The target is the bacterial redox-active disulfide protein 2: MEKIQVYGTGCASCEKLFNLARQAVQELGVDIEVEKIEDLNAMALAGVMRTPGLAFDGRVVLQGKLPTLSTLKNWIQQEHRC

The starting antibody Fv, numbered sequentially along each chain, was: VH: QVQLQESGPGLVKPSETLSLTCTVSGGSSISSSYYWGWIRQPPGKGLEWIGSINGRGTTYYNPSLKSRVTISVDTSKNQFSLKMNSMTAADTAVYYCARINVVLDSDSSSLLTFYFDYWGQGTLVTVSS VL: QSALTQPPSVSGAPGQRVAISCTGSSANIESYGSIHWYQQLPRTAPKLLIYGNSKRPSGVPDRFSGSQSGTSASLVITGLQPEDEADYFCQSFDRSRIIFVFGTGTKVTVL

Backbone model:
């Protein structure tokens, strides 16, 4: 896995998810880019119908809610090991 | 300015397959982030959404029609197409193509909704022996 | 149930106000959202009139306005003109099923 996408429109939950993703990547010490995407058409193309959205290499894994930091780190480790 | 134009046969025999193409012009690329839809209207009746597709080939269909419908995209020709199998007299309608756009739903900043911002002029398809 | 119901017809004299209702049967916000409106002049394609409940695209006169409360939306035409004689359709997007739902349609007659 090379990229994490955070879909959001600048809402509080969207900013929180972006910060959680950056923190998870930093704490795991992995070389993963965290990208913030605010374009609604790009969001719709990805299949995100509710913000915030979280994707791993374009695959949506969560939308409309926030994970805990520990859950997010666990998901990243599962994707990155392969 | 974005323009959409339907093309295809105006007459189809019962049990045969309808094939329509929508050509997109005026600066909008079919491979953009928009979705593209097919809608029909029987004479004197309301509008019915048939299905939609995006530039990556992802499709969504009206559940009542899904078994008979295939929508495809040809990015090299800036076109998307509709095939509908097993046509009957009940399928006689004006067929429209349209561009689908997105906006945030109501005052909520977290939900998406979709609408048809540009429409083709429509093509009448009559199913008759 | 998952349909959007509109009155079959409404009428008014030139200069009057008419309102068109669009009522959904679903209480689920995931399946019901902002309402979009289309005007269809006789023998023409539908044209976007209002999106996101109340937003007007460029070129739509401000005598057209929209609003929503609960599962019901309204399109209002003030200062009714003869050229407003048309069919009007509302539309929603069902996020849970990824489907588009059109209203039953309303014919506006200018007396």

All structures and binding effects described here were computed, not measured.

## Heavy V102E and V103W

In CDR-H3, heavy V102 rested against target L40 and N41, while V103 only grazed L40. Mutating them to glutamate and tryptophan was predicted to diminish binding sharply. The variant could not be placed reliably on the target. A charge beside a leucine or the bulk of tryptophan could have been responsible.

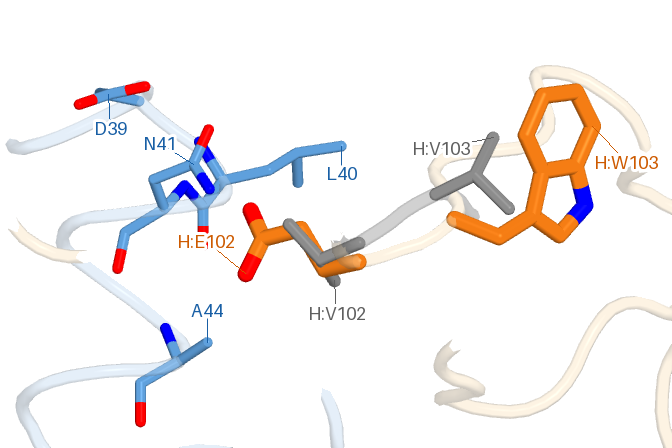
Heavy V102E and V103W, laid onto the earlier pose near target L40 and N41, with old side chains gray, new ones orange and target residues blue. Dashes in these pictures mark polar contacts in a single prediction; the text counts only contacts that most of the models share.

## Heavy R56A and S110Q

Heavy R56, in CDR-H2, lay against target L45, and S110, in CDR-H3, made a backbone-to-backbone hydrogen bond with target T51. With alanine and glutamine there, predicted binding was about unchanged. Q110 kept that bond and added hydrogen bonding to T51, but A56 lost contact and heavy N101 lost its bond to target N41. Gains and losses may have cancelled, and the starting sequence remained the working design.

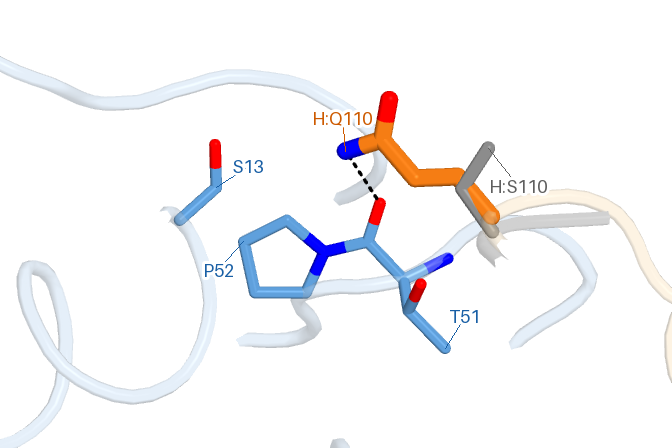
Heavy S110Q with target S13, T51 and P52.

## Heavy S33A and Y35F

Each mutation removed a hydroxyl from CDR-H1, where heavy S33 touched target N41 and Y35 leaned on target A44 and hydrogen-bonded to its backbone. The pair was predicted to boost binding and entered the working design. A33 still touched N41, F35 kept A44 without the hydrogen bond, and heavy V102 reached A44 too. The largely nonpolar face of this helix probably suited less polar partners.

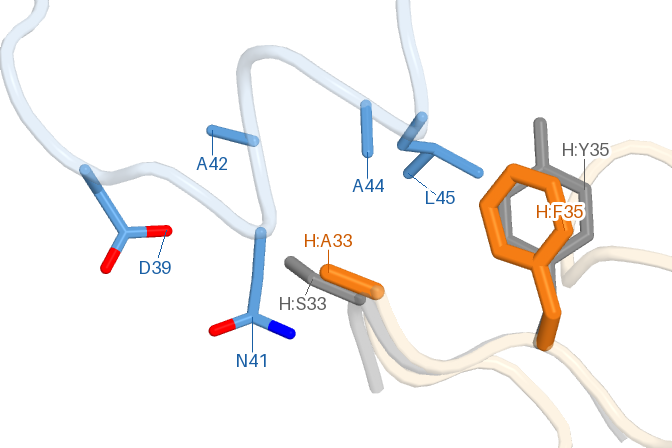
Heavy S33A and Y35F beside target N41, A44 and L45.

## Heavy S31T and light I98W

Neither heavy S31 in CDR-H1 nor light I98 in CDR-L3 had a steady contact with the target. Threonine and tryptophan in their places were predicted to boost binding, and both were carried forward. T31 still made no steady contact, W98 brushed target M49, and light E30 lost its salt bridge to target R50. These contacts do not readily explain the gain.

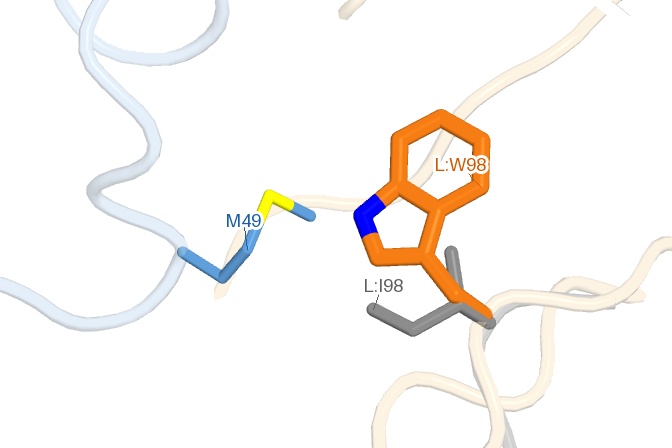
Light I98W near target M49.

## Heavy F35Y and F114Y

This variant added hydroxyls to heavy F35, which by now touched target A44 and L45, and to F114 in CDR-H3, which covered A44 and M49. The prediction was for greatly diminished binding. Y114 kept its contacts, but Y35 only skimmed A44. Hydroxyls are costly to bury without a hydrogen-bond partner, which may have mattered at either site.

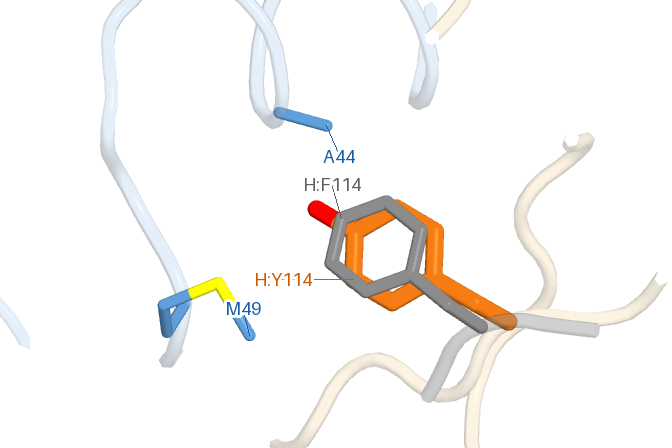
Heavy F114Y with target A44 and M49.

## Heavy S110K and F114Y

Heavy S110 was hydrogen-bonded to target T51, and F114 sat against A44 and M49. Lysine and tyrosine here were predicted to diminish binding steeply. K110 kept only the backbone-to-backbone bond, Y114 lost A44, and heavy F35 and N54 came away from the target helix. That spread of losses suggests a shifted fit.

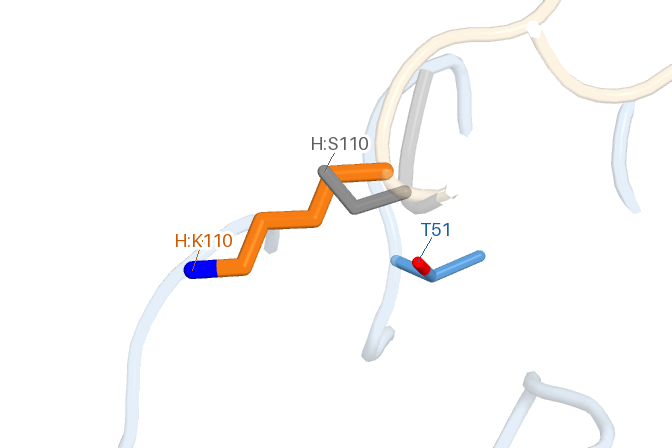
Heavy S110K beside target T51.

## Heavy A33S and F114V

Heavy A33, touching target N41 and L45, returned to serine, while F114, over A44 and M49, shrank to valine. Together they were predicted to diminish binding markedly. S33 no longer met L45, V114 scarcely reached M49, and heavy L112 lost A44. Light W98 settled against M49, but valine was probably too short to replace the ring.

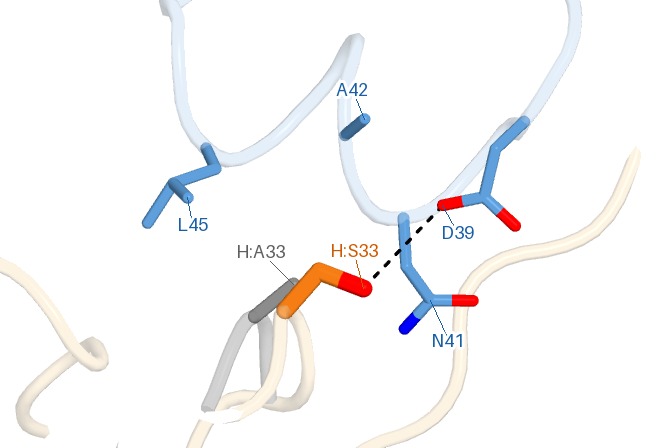
Heavy A33S near target N41, A42 and L45.

## Heavy L112W and F114Y

Heavy L112, in CDR-H3, nestled among target M43, A44 and M49 and bonded to the M49 backbone, with F114 sharing A44 and M49. Enlarging both was predicted to diminish binding severely. No dependable model of the complex emerged, perhaps because this closely fitted patch lacked room.

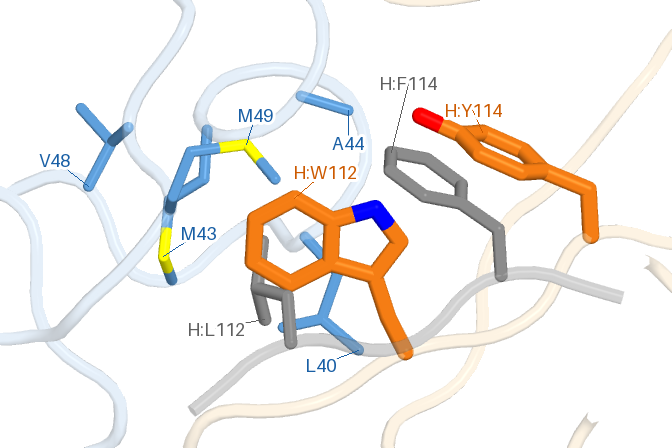
Heavy L112W and F114Y with target M43, A44 and M49.

## Heavy N54M and F114Y

Heavy N54, in CDR-H2 against target L45, became methionine, and F114, against A44 and M49, became tyrosine. Binding was predicted to diminish drastically. The pose was too uncertain to read contacts from. Methionine would ordinarily suit a leucine neighbor, so suspicion fell on the recurring tyrosine.

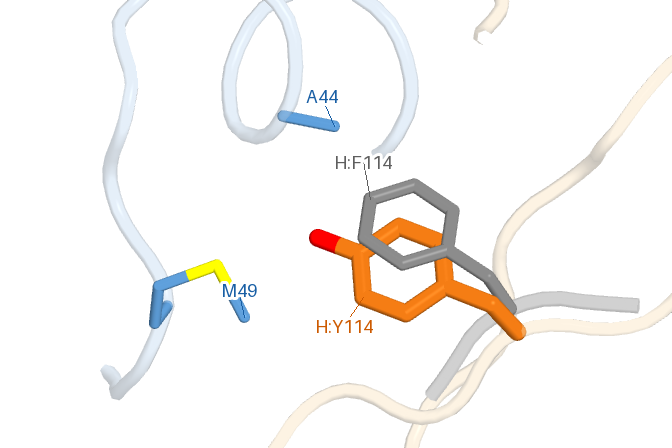
Heavy F114Y shown against target A44 and M49.

## Heavy F114Y and light F93I

Heavy F114 and light F93, in CDR-L3, both touched target M49. Swapping them for tyrosine and isoleucine was predicted to diminish binding greatly. Again the antibody found no convincing position. Aromatic rings pair well with methionine's sulfur, and altering both may have disturbed that arrangement.

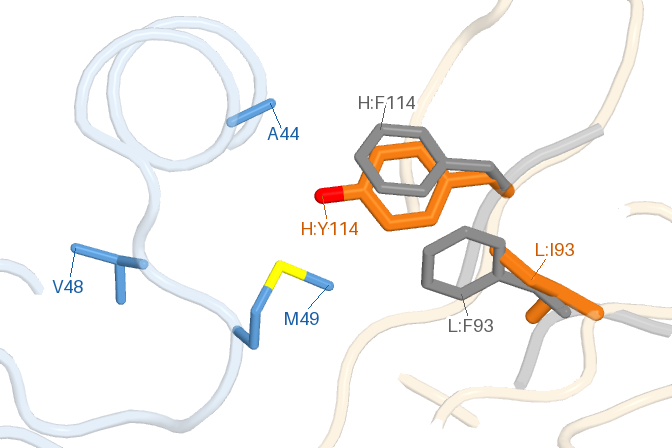
Heavy F114Y and light F93I around target M49.

## Heavy S110L and L112P

The backbones of heavy S110 and L112 were hydrogen-bonded to target T51 and M49, respectively. Introducing leucine and proline was predicted to diminish binding sharply. That backbone pairing vanished, leaving L110 against target C11 and P112 touching only M49. Proline has no amide hydrogen and restricts the backbone, so it may have unzipped CDR-H3 from the target loop.

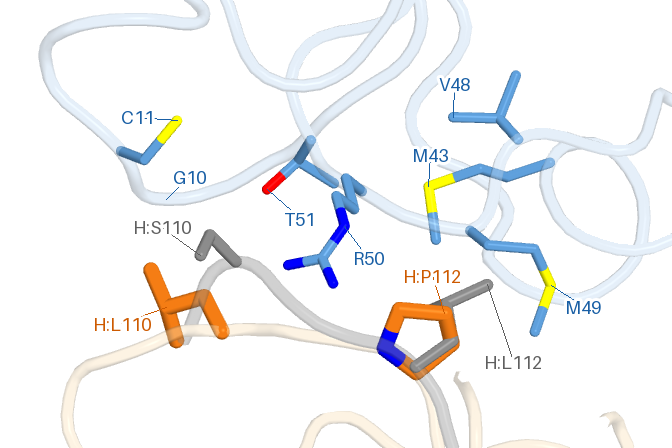
Heavy S110L and L112P with target C11, M49 and T51.

## Heavy N54Y and S110T

Heavy N54, beside target L45, became tyrosine, and S110, bonded to T51, became threonine. This variant was predicted to diminish binding. T110 retained only the backbone-to-backbone bond, Y54 made no lasting contact, and heavy A33 and R56 both lost L45. The larger ring may have pushed its neighbors off the helix.

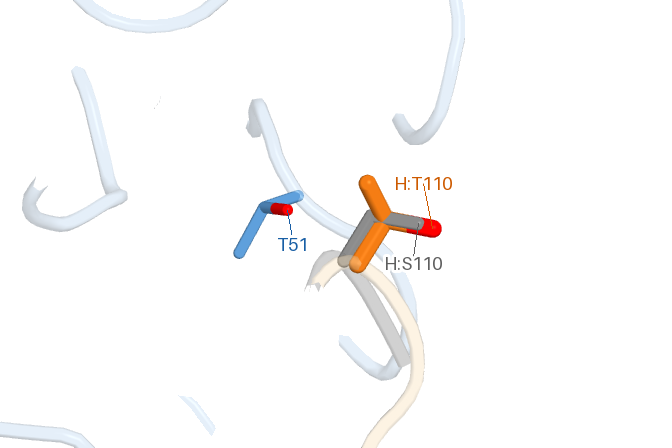
Heavy S110T next to target T51.

## Heavy F114R and light F93L

Arginine replaced heavy F114, which lay over target A44 and M49, and leucine replaced light F93, another M49 contact. A large drop in binding was predicted. R114 only grazed A44 and L45, and L93 fell out of contact. Although light W98 moved onto M49, trading the rings for a charge and a smaller side chain likely left this nonpolar patch poorly covered.

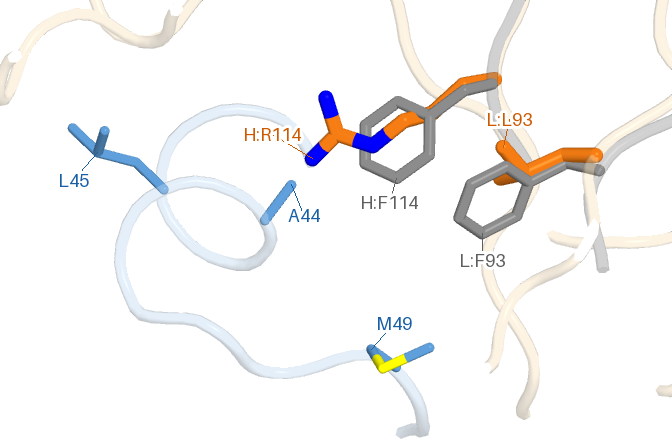
Heavy F114R and light F93L near target A44, L45 and M49.

## Heavy F35Y and V102Y

Tyrosine went in at heavy F35, which touched target A44 and L45, and at V102, which touched L40 and N41. The combination was predicted to diminish binding severely. It gave no trustworthy pose. Y35 had been accommodated in the starting design, so crowding at 102 plausibly contributed.

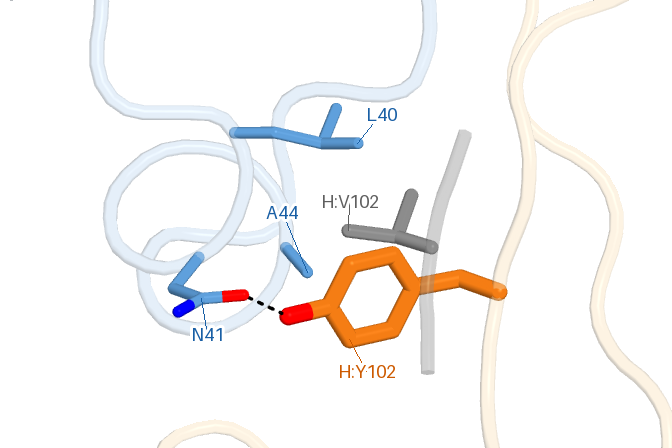
Heavy V102Y with target L40, N41 and A44.

## Heavy Y34H and N101F

Heavy Y34 in CDR-H1 brushed target N41, and N101 in CDR-H3 hydrogen-bonded to it. Changing them to histidine and phenylalanine was predicted to diminish binding. H34 took over the hydrogen bonding, while F101 made only glancing contact. A nonpolar ring may have been a poor neighbor for the N41 amide.

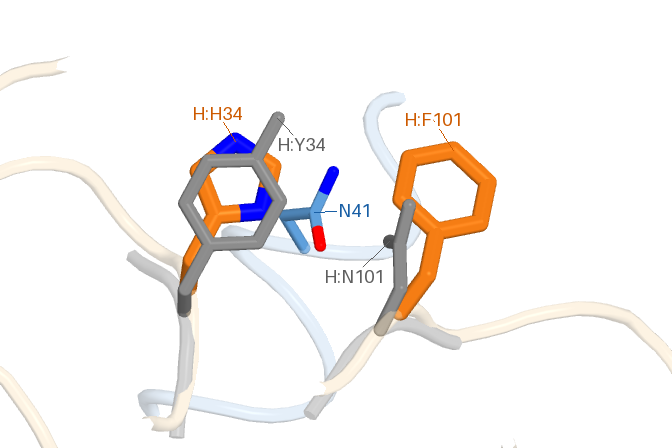
Heavy Y34H and N101F around target N41.

## Heavy F35G and S109N

Heavy F35, against target A44 and L45, became glycine, and S109 in CDR-H3, by now just brushing T51, became asparagine. Predicted binding held about level, and the working design stayed as it was. G35 lost contact, N109 still skimmed T51, and heavy Y34 closed on target N41. The ring at 35 was apparently dispensable here, so the earlier gain may have owed more to shedding hydroxyls.

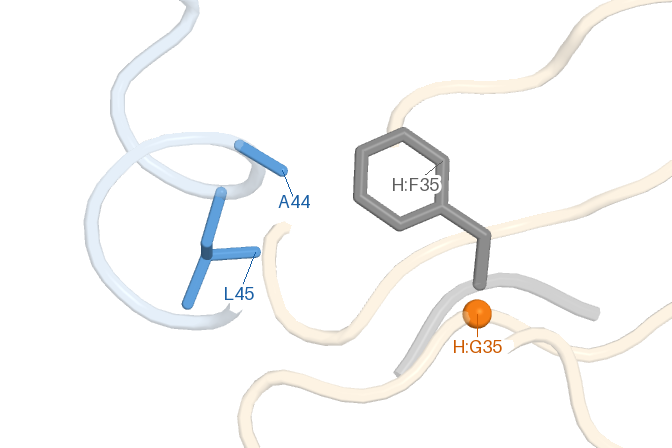
Heavy F35G beside target A44 and L45.

## Heavy S109G and L111F

In CDR-H3, heavy S109 lightly touched target T51, and L111 lay along R50. Glycine and phenylalanine were predicted to boost binding, and both joined the working design. Their contact partners stayed the same. A ring can stack against arginine's positive charge, and glycine may have eased the loop's turn, but neither was tested alone.

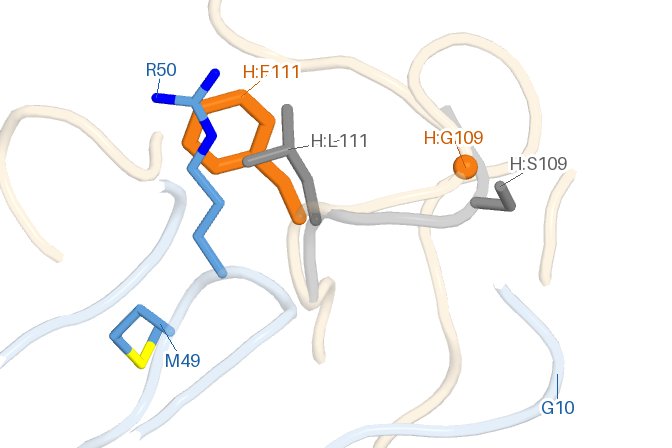
Heavy S109G and L111F with target G10, M49 and R50.

## What the target wants

The best design carried heavy S31T, S33A, Y35F, S109G and L111F with light I98W. It was predicted to bind far better than the start, with a confidently modelled interface.

Its sequence was: VH: QVQLQESGPGLVKPSETLSLTCTVSGGSSITSAYFWGWIRQPPGKGLEWIGSINGRGTTYYNPSLKSRVTISVDTSKNQFSLKMNSMTAADTAVYYCARINVVLDSDSGSFLTFYFDYWGQGTLVTVSS VL: QSALTQPPSVSGAPGQRVAISCTGSSANIESYGSIHWYQQLPRTAPKLLIYGNSKRPSGVPDRFSGSQSGTSASLVITGLQPEDEADYFCQSFDRSRWIFVFGTGTKVTVL

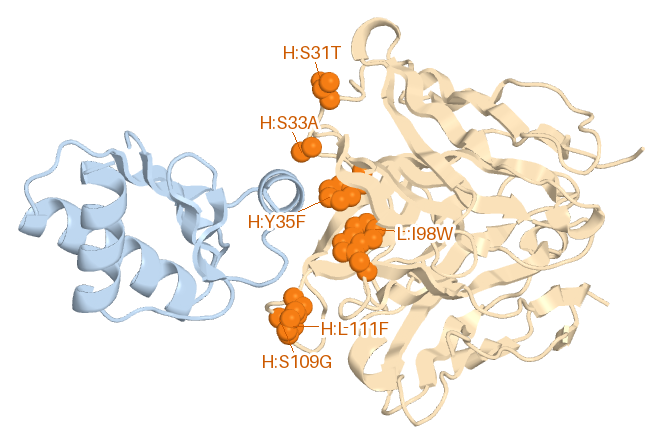
The final complex, with the target pale blue, the binder pale orange and side chains changed from the start as orange spheres.

Because mutations came in pairs, individual preferences remain inferences. The predictions favor nonpolar cover over target M43, A44 and M49, supplied by heavy L112 and F114, with light F93 also on M49. Along the target helix, they favor compact residues at heavy 33 and 102, no hydroxyl at 35, and a polar partner for N41 such as heavy N101. Along the target loop, they favor backbone pairing from heavy 110 and 112 to T51 and M49, with glycine at 109 and a ring at 111 against R50.

They argue against replacing heavy F114, even with tyrosine, since every variant that did so was predicted to bind far worse. Also best avoided are charge or bulk at heavy 102, larger residues at 54, and tryptophan or proline at 112.